# Substitutions in an antibody Fv against parsley plastocyanin

The target is plastocyanin A/B from parsley (Petroselinum crispum), a small copper protein that carries electrons in photosynthesis. The site consists mostly of loops, with a largely nonpolar patch next to a group of acidic residues.

Target sequence: AEVKLGSDDGGLVFSPSSFTVAAGEKITFKNNAGFPHNIVFDEDEVPAGVNAEKISQPEYLNGAGETYEVTLTEKGTYKFYCEPHAGAGMKGEVTVN

Starting Fv: VH: QVQLVQSGAEVKKPGASVKVSCKASGYTFLESHIHWVRQAPGQGLEWMGYIDTLVDFAKYAQNFQDRVTMTRDTSISTAYMELSRLRSDDTAVYYCARDDYASRLYAFDYWGQGTTVTVSS VL: DIVMSQSPSSLSASVGDRVTITCKSSQSLYRSHRKKNSLAWYQQKPGKSPKLLIYWADSLQSGVPDRFSGSGSGTDFTLTISSLQPEDFATYYCQQYYSPSTFGQGTKLEIK

Numbering is sequential along each chain and follows no antibody scheme. All structures and binding effects here are computed rather than measured.

## 1. Light-chain S32->K

Predicted affinity decreases with light-chain S32->K, so the starting design stays. The serine, in CDR-L1, hydrogen-bonds to target E43. Lysine might seem a natural partner for that acidic loop, but the mutant cannot be placed reliably on the target, so its contacts offer no explanation.

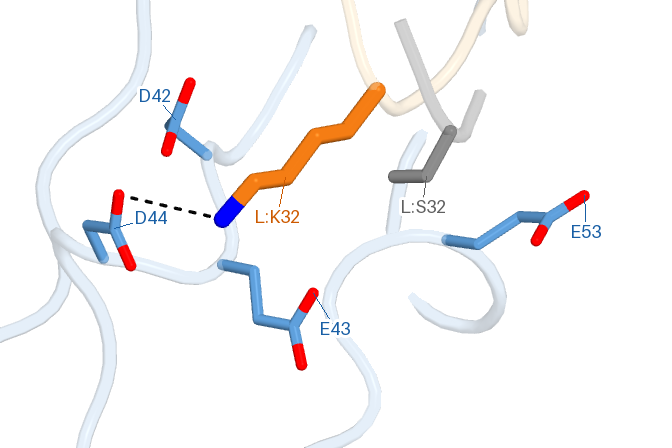
Light-chain S32->K, with the old side chain in gray, the new one in orange, and target D42, E43, D44 and E53 in blue. These views use one predicted model apiece and draw its polar contacts as dashes; the text follows the consensus of the predictions, so the two can differ.

## 2. Heavy-chain E31->F and light-chain P100->D

Combining heavy-chain E31->F with light-chain P100->D increases predicted affinity greatly, and both are carried forward. In CDR-H1, the glutamate has no lasting contact, whereas the phenylalanine rests against target P36. Light-chain position 100, in CDR-L3, makes no consistent contact before or after.

Elsewhere, heavy-chain R104 gains a hydrogen bond to the target P58 backbone, light-chain R31 gains a salt bridge to target D42, and light-chain S32 shifts its hydrogen bond to the backbone of target E43. Aromatic rings stack well on proline, which plausibly helps, but neither substitution is tested alone.

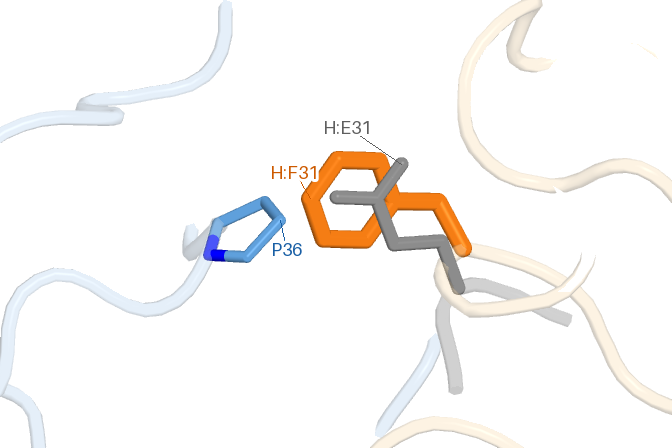
Heavy-chain E31->F beside target P36.

## 3. Heavy-chain L54->I

Heavy-chain L54->I leaves predicted affinity about the same and is not kept. Either side chain at this CDR-H2 position lies against target F35, suggesting that the branching of the aliphatic group matters little. Heavy-chain F31, Y101 and R104 add packing against target F35, H85 and E59, respectively, while the arginine loses its hydrogen bond to target P58.

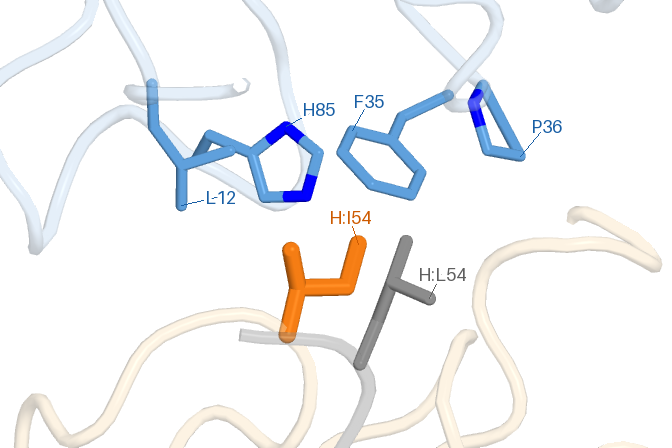
Heavy-chain L54->I with target L12, F35, P36 and H85.

## 4. Heavy-chain A102->T

By the model, the heavy-chain A102->T mutant is about as likely to bind as the best design so far, so alanine stays. This CDR-H3 residue only grazes target Y60, and threonine merely brushes target P36 and Y60, apparently too lightly to matter. Heavy-chain Y101 gains contact with target H85, while heavy-chain R104 loses its hydrogen bond to target P58.

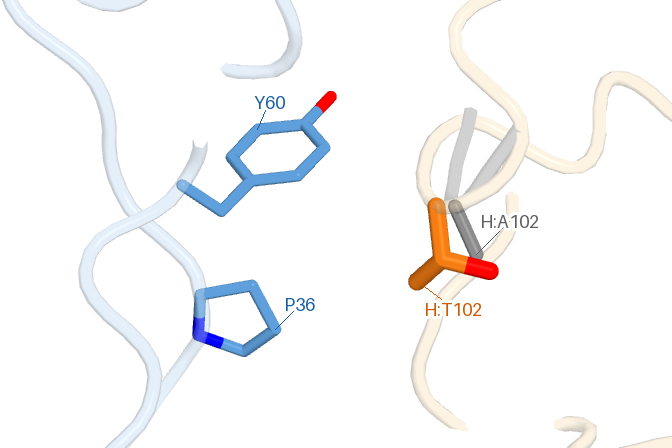
Heavy-chain A102->T near target P36 and Y60.

## 5. Heavy-chain F57->V and light-chain R34->N

With heavy-chain F57->V and light-chain R34->N, predicted affinity decreases, and neither is retained. The CDR-H2 phenylalanine covers target G87 and A88, while valine meets target L12 instead. In CDR-L1, arginine forms a salt bridge with target E83, which the short, neutral asparagine hardly reaches.

Other contacts rearrange too, and heavy-chain R104 loses its salt bridge to target E59. Weaker charge pairing is a reasonable explanation, although the valine may share the blame.

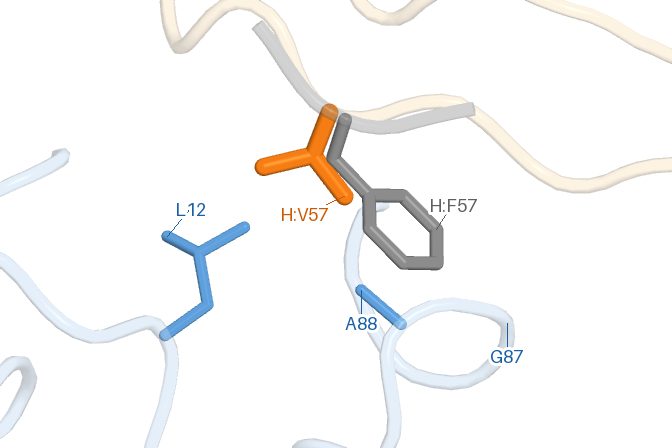
Heavy-chain F57->V with target L12, G87 and A88.

## 6. Light-chain R34->Y

Light-chain R34->Y makes the Fv less likely to bind, by the model, and is dropped. Tyrosine lies against target E83 and hydrogen-bonds to it, but cannot reproduce arginine's salt bridge. Neighbouring light-chain S32 and K35 lose packing against target E43 and E53, and heavy-chain R104 loses its bond to target P58. This single substitution suggests that a neutral hydrogen-bond donor is a poor replacement for the charged arginine.

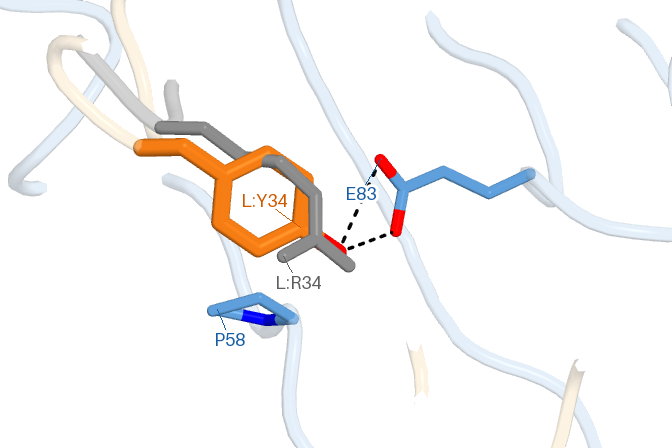
Light-chain R34->Y with target P58 and E83.

## 7. Heavy-chain R104->Q

Predicted affinity increases with heavy-chain R104->Q, and this mutant becomes the best design so far. The CDR-H3 arginine hydrogen-bonds to the target P58 backbone, lies along target P58 and Y60, and forms a salt bridge with target E59. Glutamine keeps only the hydrogen bond and the contact with target Y60.

The contacts alone do not explain the gain. Perhaps a shorter, neutral side chain costs less to immobilize and strip of water, outweighing the lost salt bridge.

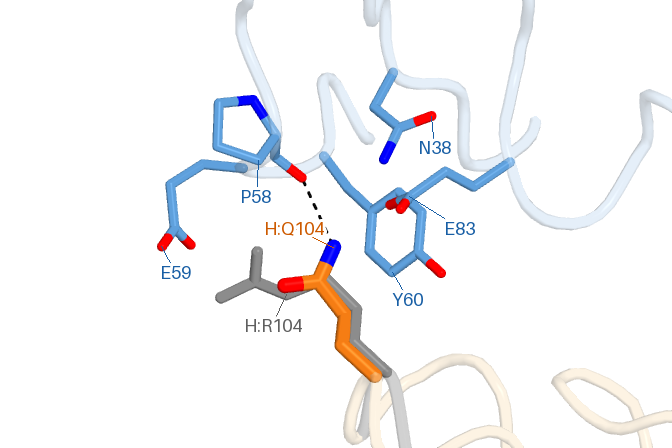
Heavy-chain R104->Q among target N38, P58, E59, Y60 and E83.

## 8. Heavy-chain Y101->M and light-chain R34->K

Pairing heavy-chain Y101->M with light-chain R34->K decreases predicted affinity sharply, so both are discarded. Beforehand, the CDR-H3 tyrosine sits against target P84 and hydrogen-bonds through its backbone to target Y60, while the arginine pairs with target E83.

The mutant has no reliable modelled placement. Methionine lacks the flat ring, and lysine keeps the charge but not arginine's hydrogen-bonding geometry, so either could contribute.

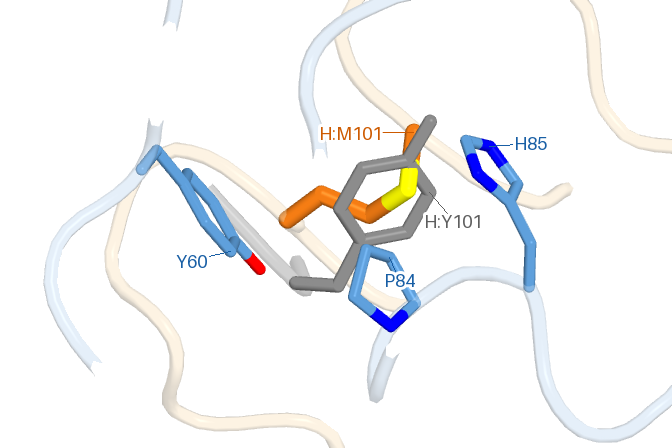
Heavy-chain Y101->M with target Y60, P84 and H85.

## 9. Heavy-chain Y101->W and Y106->F

Heavy-chain Y101->W and Y106->F together increase predicted affinity slightly, and both are carried forward. Tryptophan preserves the backbone hydrogen bond to target Y60 and the contact with target P84, while also spreading across target F35, P36, Y60 and H85.

Further along CDR-H3, phenylalanine gives up tyrosine's hydrogen bonds to target Y60 and E83, but stays against E83 and reaches P84. Heavy-chain F31 also picks up target F35. Broader packing may just outweigh the lost hydrogen bonds, though the substitutions' separate effects are unknown.

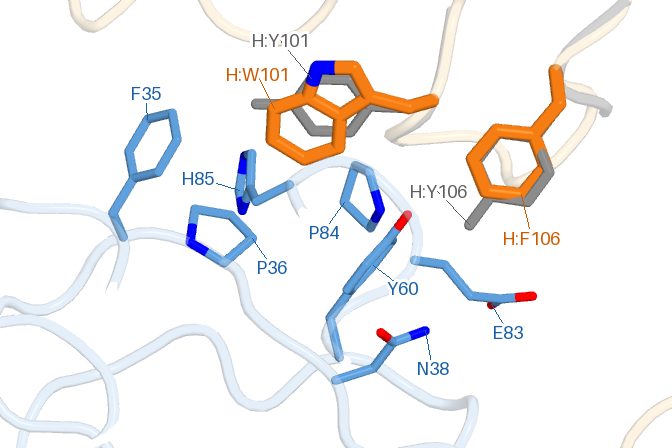
Heavy-chain Y101->W and Y106->F with target F35, P36, N38, Y60, E83, P84 and H85.

## 10. Heavy-chain F57->T

Predicted affinity is essentially unchanged by heavy-chain F57->T, and phenylalanine remains. Threonine holds on to target A88 but leaves G87. Heavy-chain L30 and L54 gain contact with target F35 and L12, and light-chain S32 gains a hydrogen bond to target E43.

Meanwhile, light-chain R31 loses its bonds to target D42 and Y81, and heavy-chain Q104 its bond to target P58. These shifts may cancel, and the ring does not appear essential here.

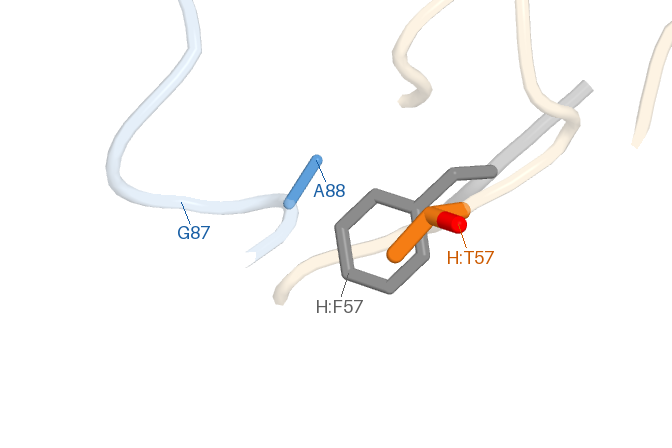
Heavy-chain F57->T beside target G87 and A88.

## 11. Heavy-chain F57->Q and light-chain R31->L

The mutant carrying heavy-chain F57->Q and light-chain R31->L is less likely to bind, by the model, and is set aside. Glutamine leaves target G87 but touches A88 and hydrogen-bonds to its backbone. Leucine only skims target E83, replacing an arginine that has a salt bridge to target D42 and a hydrogen bond to Y81.

Light-chain S32 also trades its backbone-mediated bonds with target D42 and E43 for one to the E43 side chain. A nonpolar residue may suit this acidic loop poorly. However, mutant 10 loses the same arginine bonds without penalty, so their loss is not a sufficient explanation.

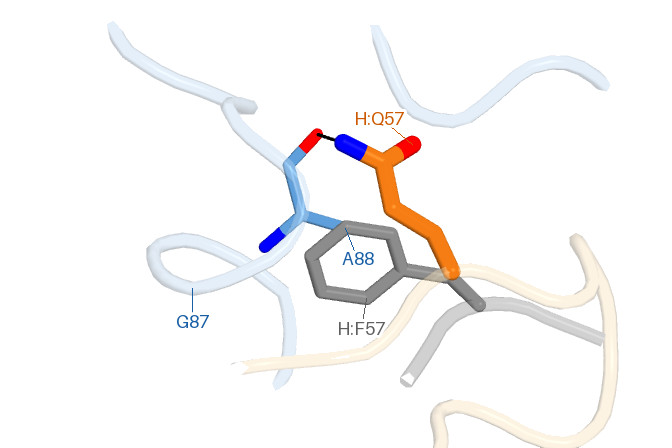
Heavy-chain F57->Q beside target G87 and A88.

## 12. Heavy-chain W101->H and light-chain R34->Y

A large decrease in predicted affinity follows heavy-chain W101->H with light-chain R34->Y, and neither is kept. The mutant's position on the target is too uncertain to read contacts from. Histidine is smaller and more polar than tryptophan and probably cannot cover the same patch, while tyrosine cannot form the salt bridge to target E83. The light-chain substitution is already unfavourable in mutant 6, and the steeper fall here hints at an added cost from histidine.

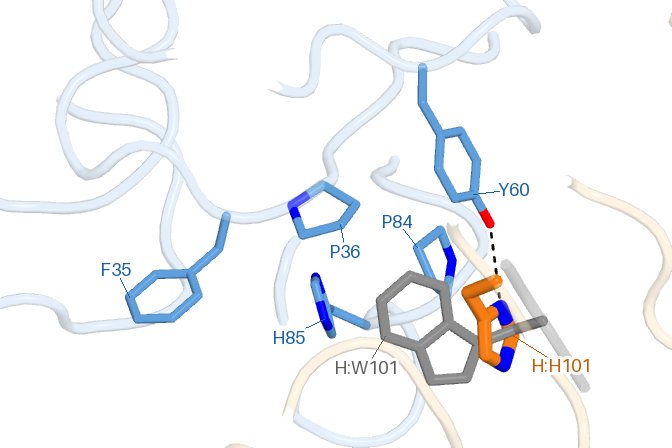
Heavy-chain W101->H with target F35, P36, Y60, P84 and H85.

## 13. Heavy-chain Y50->S

Heavy-chain Y50->S decreases predicted affinity, so tyrosine stays. This CDR-H2 residue has only glancing contact with target G87 and A88, and serine has none that persists. Heavy-chain K59 settles against target G87, and light-chain S32 loses its backbone hydrogen bond to target D42. The direct contacts explain little, but the ring may support the surrounding binder loops.

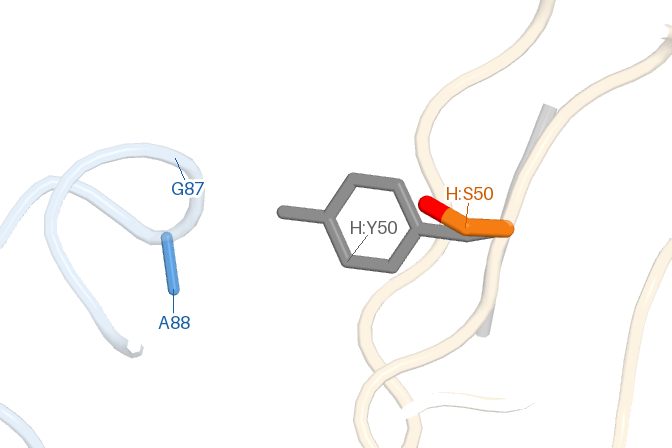
Heavy-chain Y50->S near target G87 and A88.

## 14. Heavy-chain K59->T and light-chain R34->N

By the model, binding is less likely with heavy-chain K59->T and light-chain R34->N, and both are dropped. In CDR-H2, lysine and threonine alike just brush target G87. Asparagine again forfeits the salt bridge to target E83.

Heavy-chain F106 also comes away from target E83, and light-chain S32 loses contacts with target D42 and E43, although heavy-chain L54 gains target L12. Losing the arginine is the likelier cause, given mutant 6, but this pair does not isolate it.

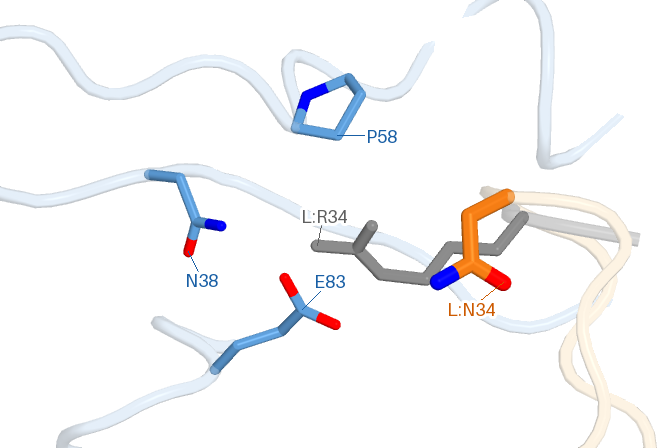
Light-chain R34->N with target N38, P58 and E83.

## The final design and what the target wants

The overall best is mutant 9, whose predicted affinity is far higher than the starting design's and whose interface is modelled with confidence. It carries heavy-chain E31->F, Y101->W, R104->Q and Y106->F, plus light-chain P100->D.

Final Fv: VH: QVQLVQSGAEVKKPGASVKVSCKASGYTFLFSHIHWVRQAPGQGLEWMGYIDTLVDFAKYAQNFQDRVTMTRDTSISTAYMELSRLRSDDTAVYYCARDDWASQLFAFDYWGQGTTVTVSS VL: DIVMSQSPSSLSASVGDRVTITCKSSQSLYRSHRKKNSLAWYQQKPGKSPKLLIYWADSLQSGVPDRFSGSGSGTDFTLTISSLQPEDFATYYCQQYYSDSTFGQGTKLEIK

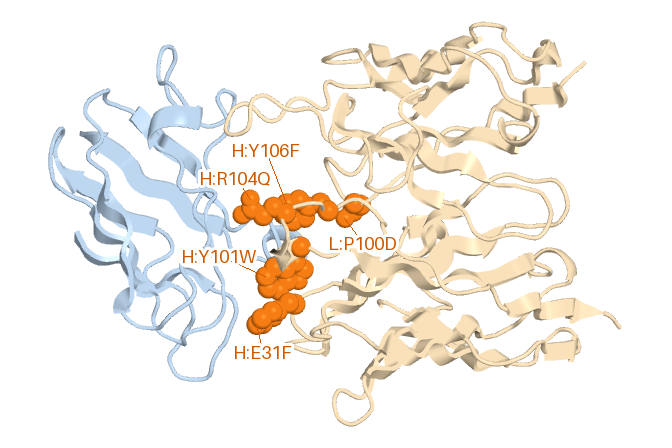
The whole final complex, with the target in pale blue, the binder in pale orange, and side chains that differ from the start as orange spheres.

On the patch around target F35, P36, Y60, P84 and H85, the predictions favor aromatic heavy-chain residues: a large ring at 101, with phenylalanines at 31 and 106, although each arrives in a paired substitution. They prefer glutamine to arginine at heavy-chain 104, and tyrosine to serine at 50. The heavy chain tolerates isoleucine at 54 and threonine at 57 or 102, with no clear gain.

On the acidic side, the predictions favor keeping CDR-L1 basic and polar, especially light-chain R34 opposite target E83, since every mutant replacing it fares worse. Light-chain R31 and K35 pair with target D42 and E53. Light-chain H33 hydrogen-bonds to target D42 and E83, and heavy-chain H33 to the target P84 backbone, though neither histidine is varied.

The predictions argue against removing light-chain R34 or heavy-chain Y50 and, less certainly, against methionine or histidine at heavy-chain 101. They also discourage choosing positive charge simply because an acid is nearby: neutral side chains do better at light-chain 32 and heavy-chain 104.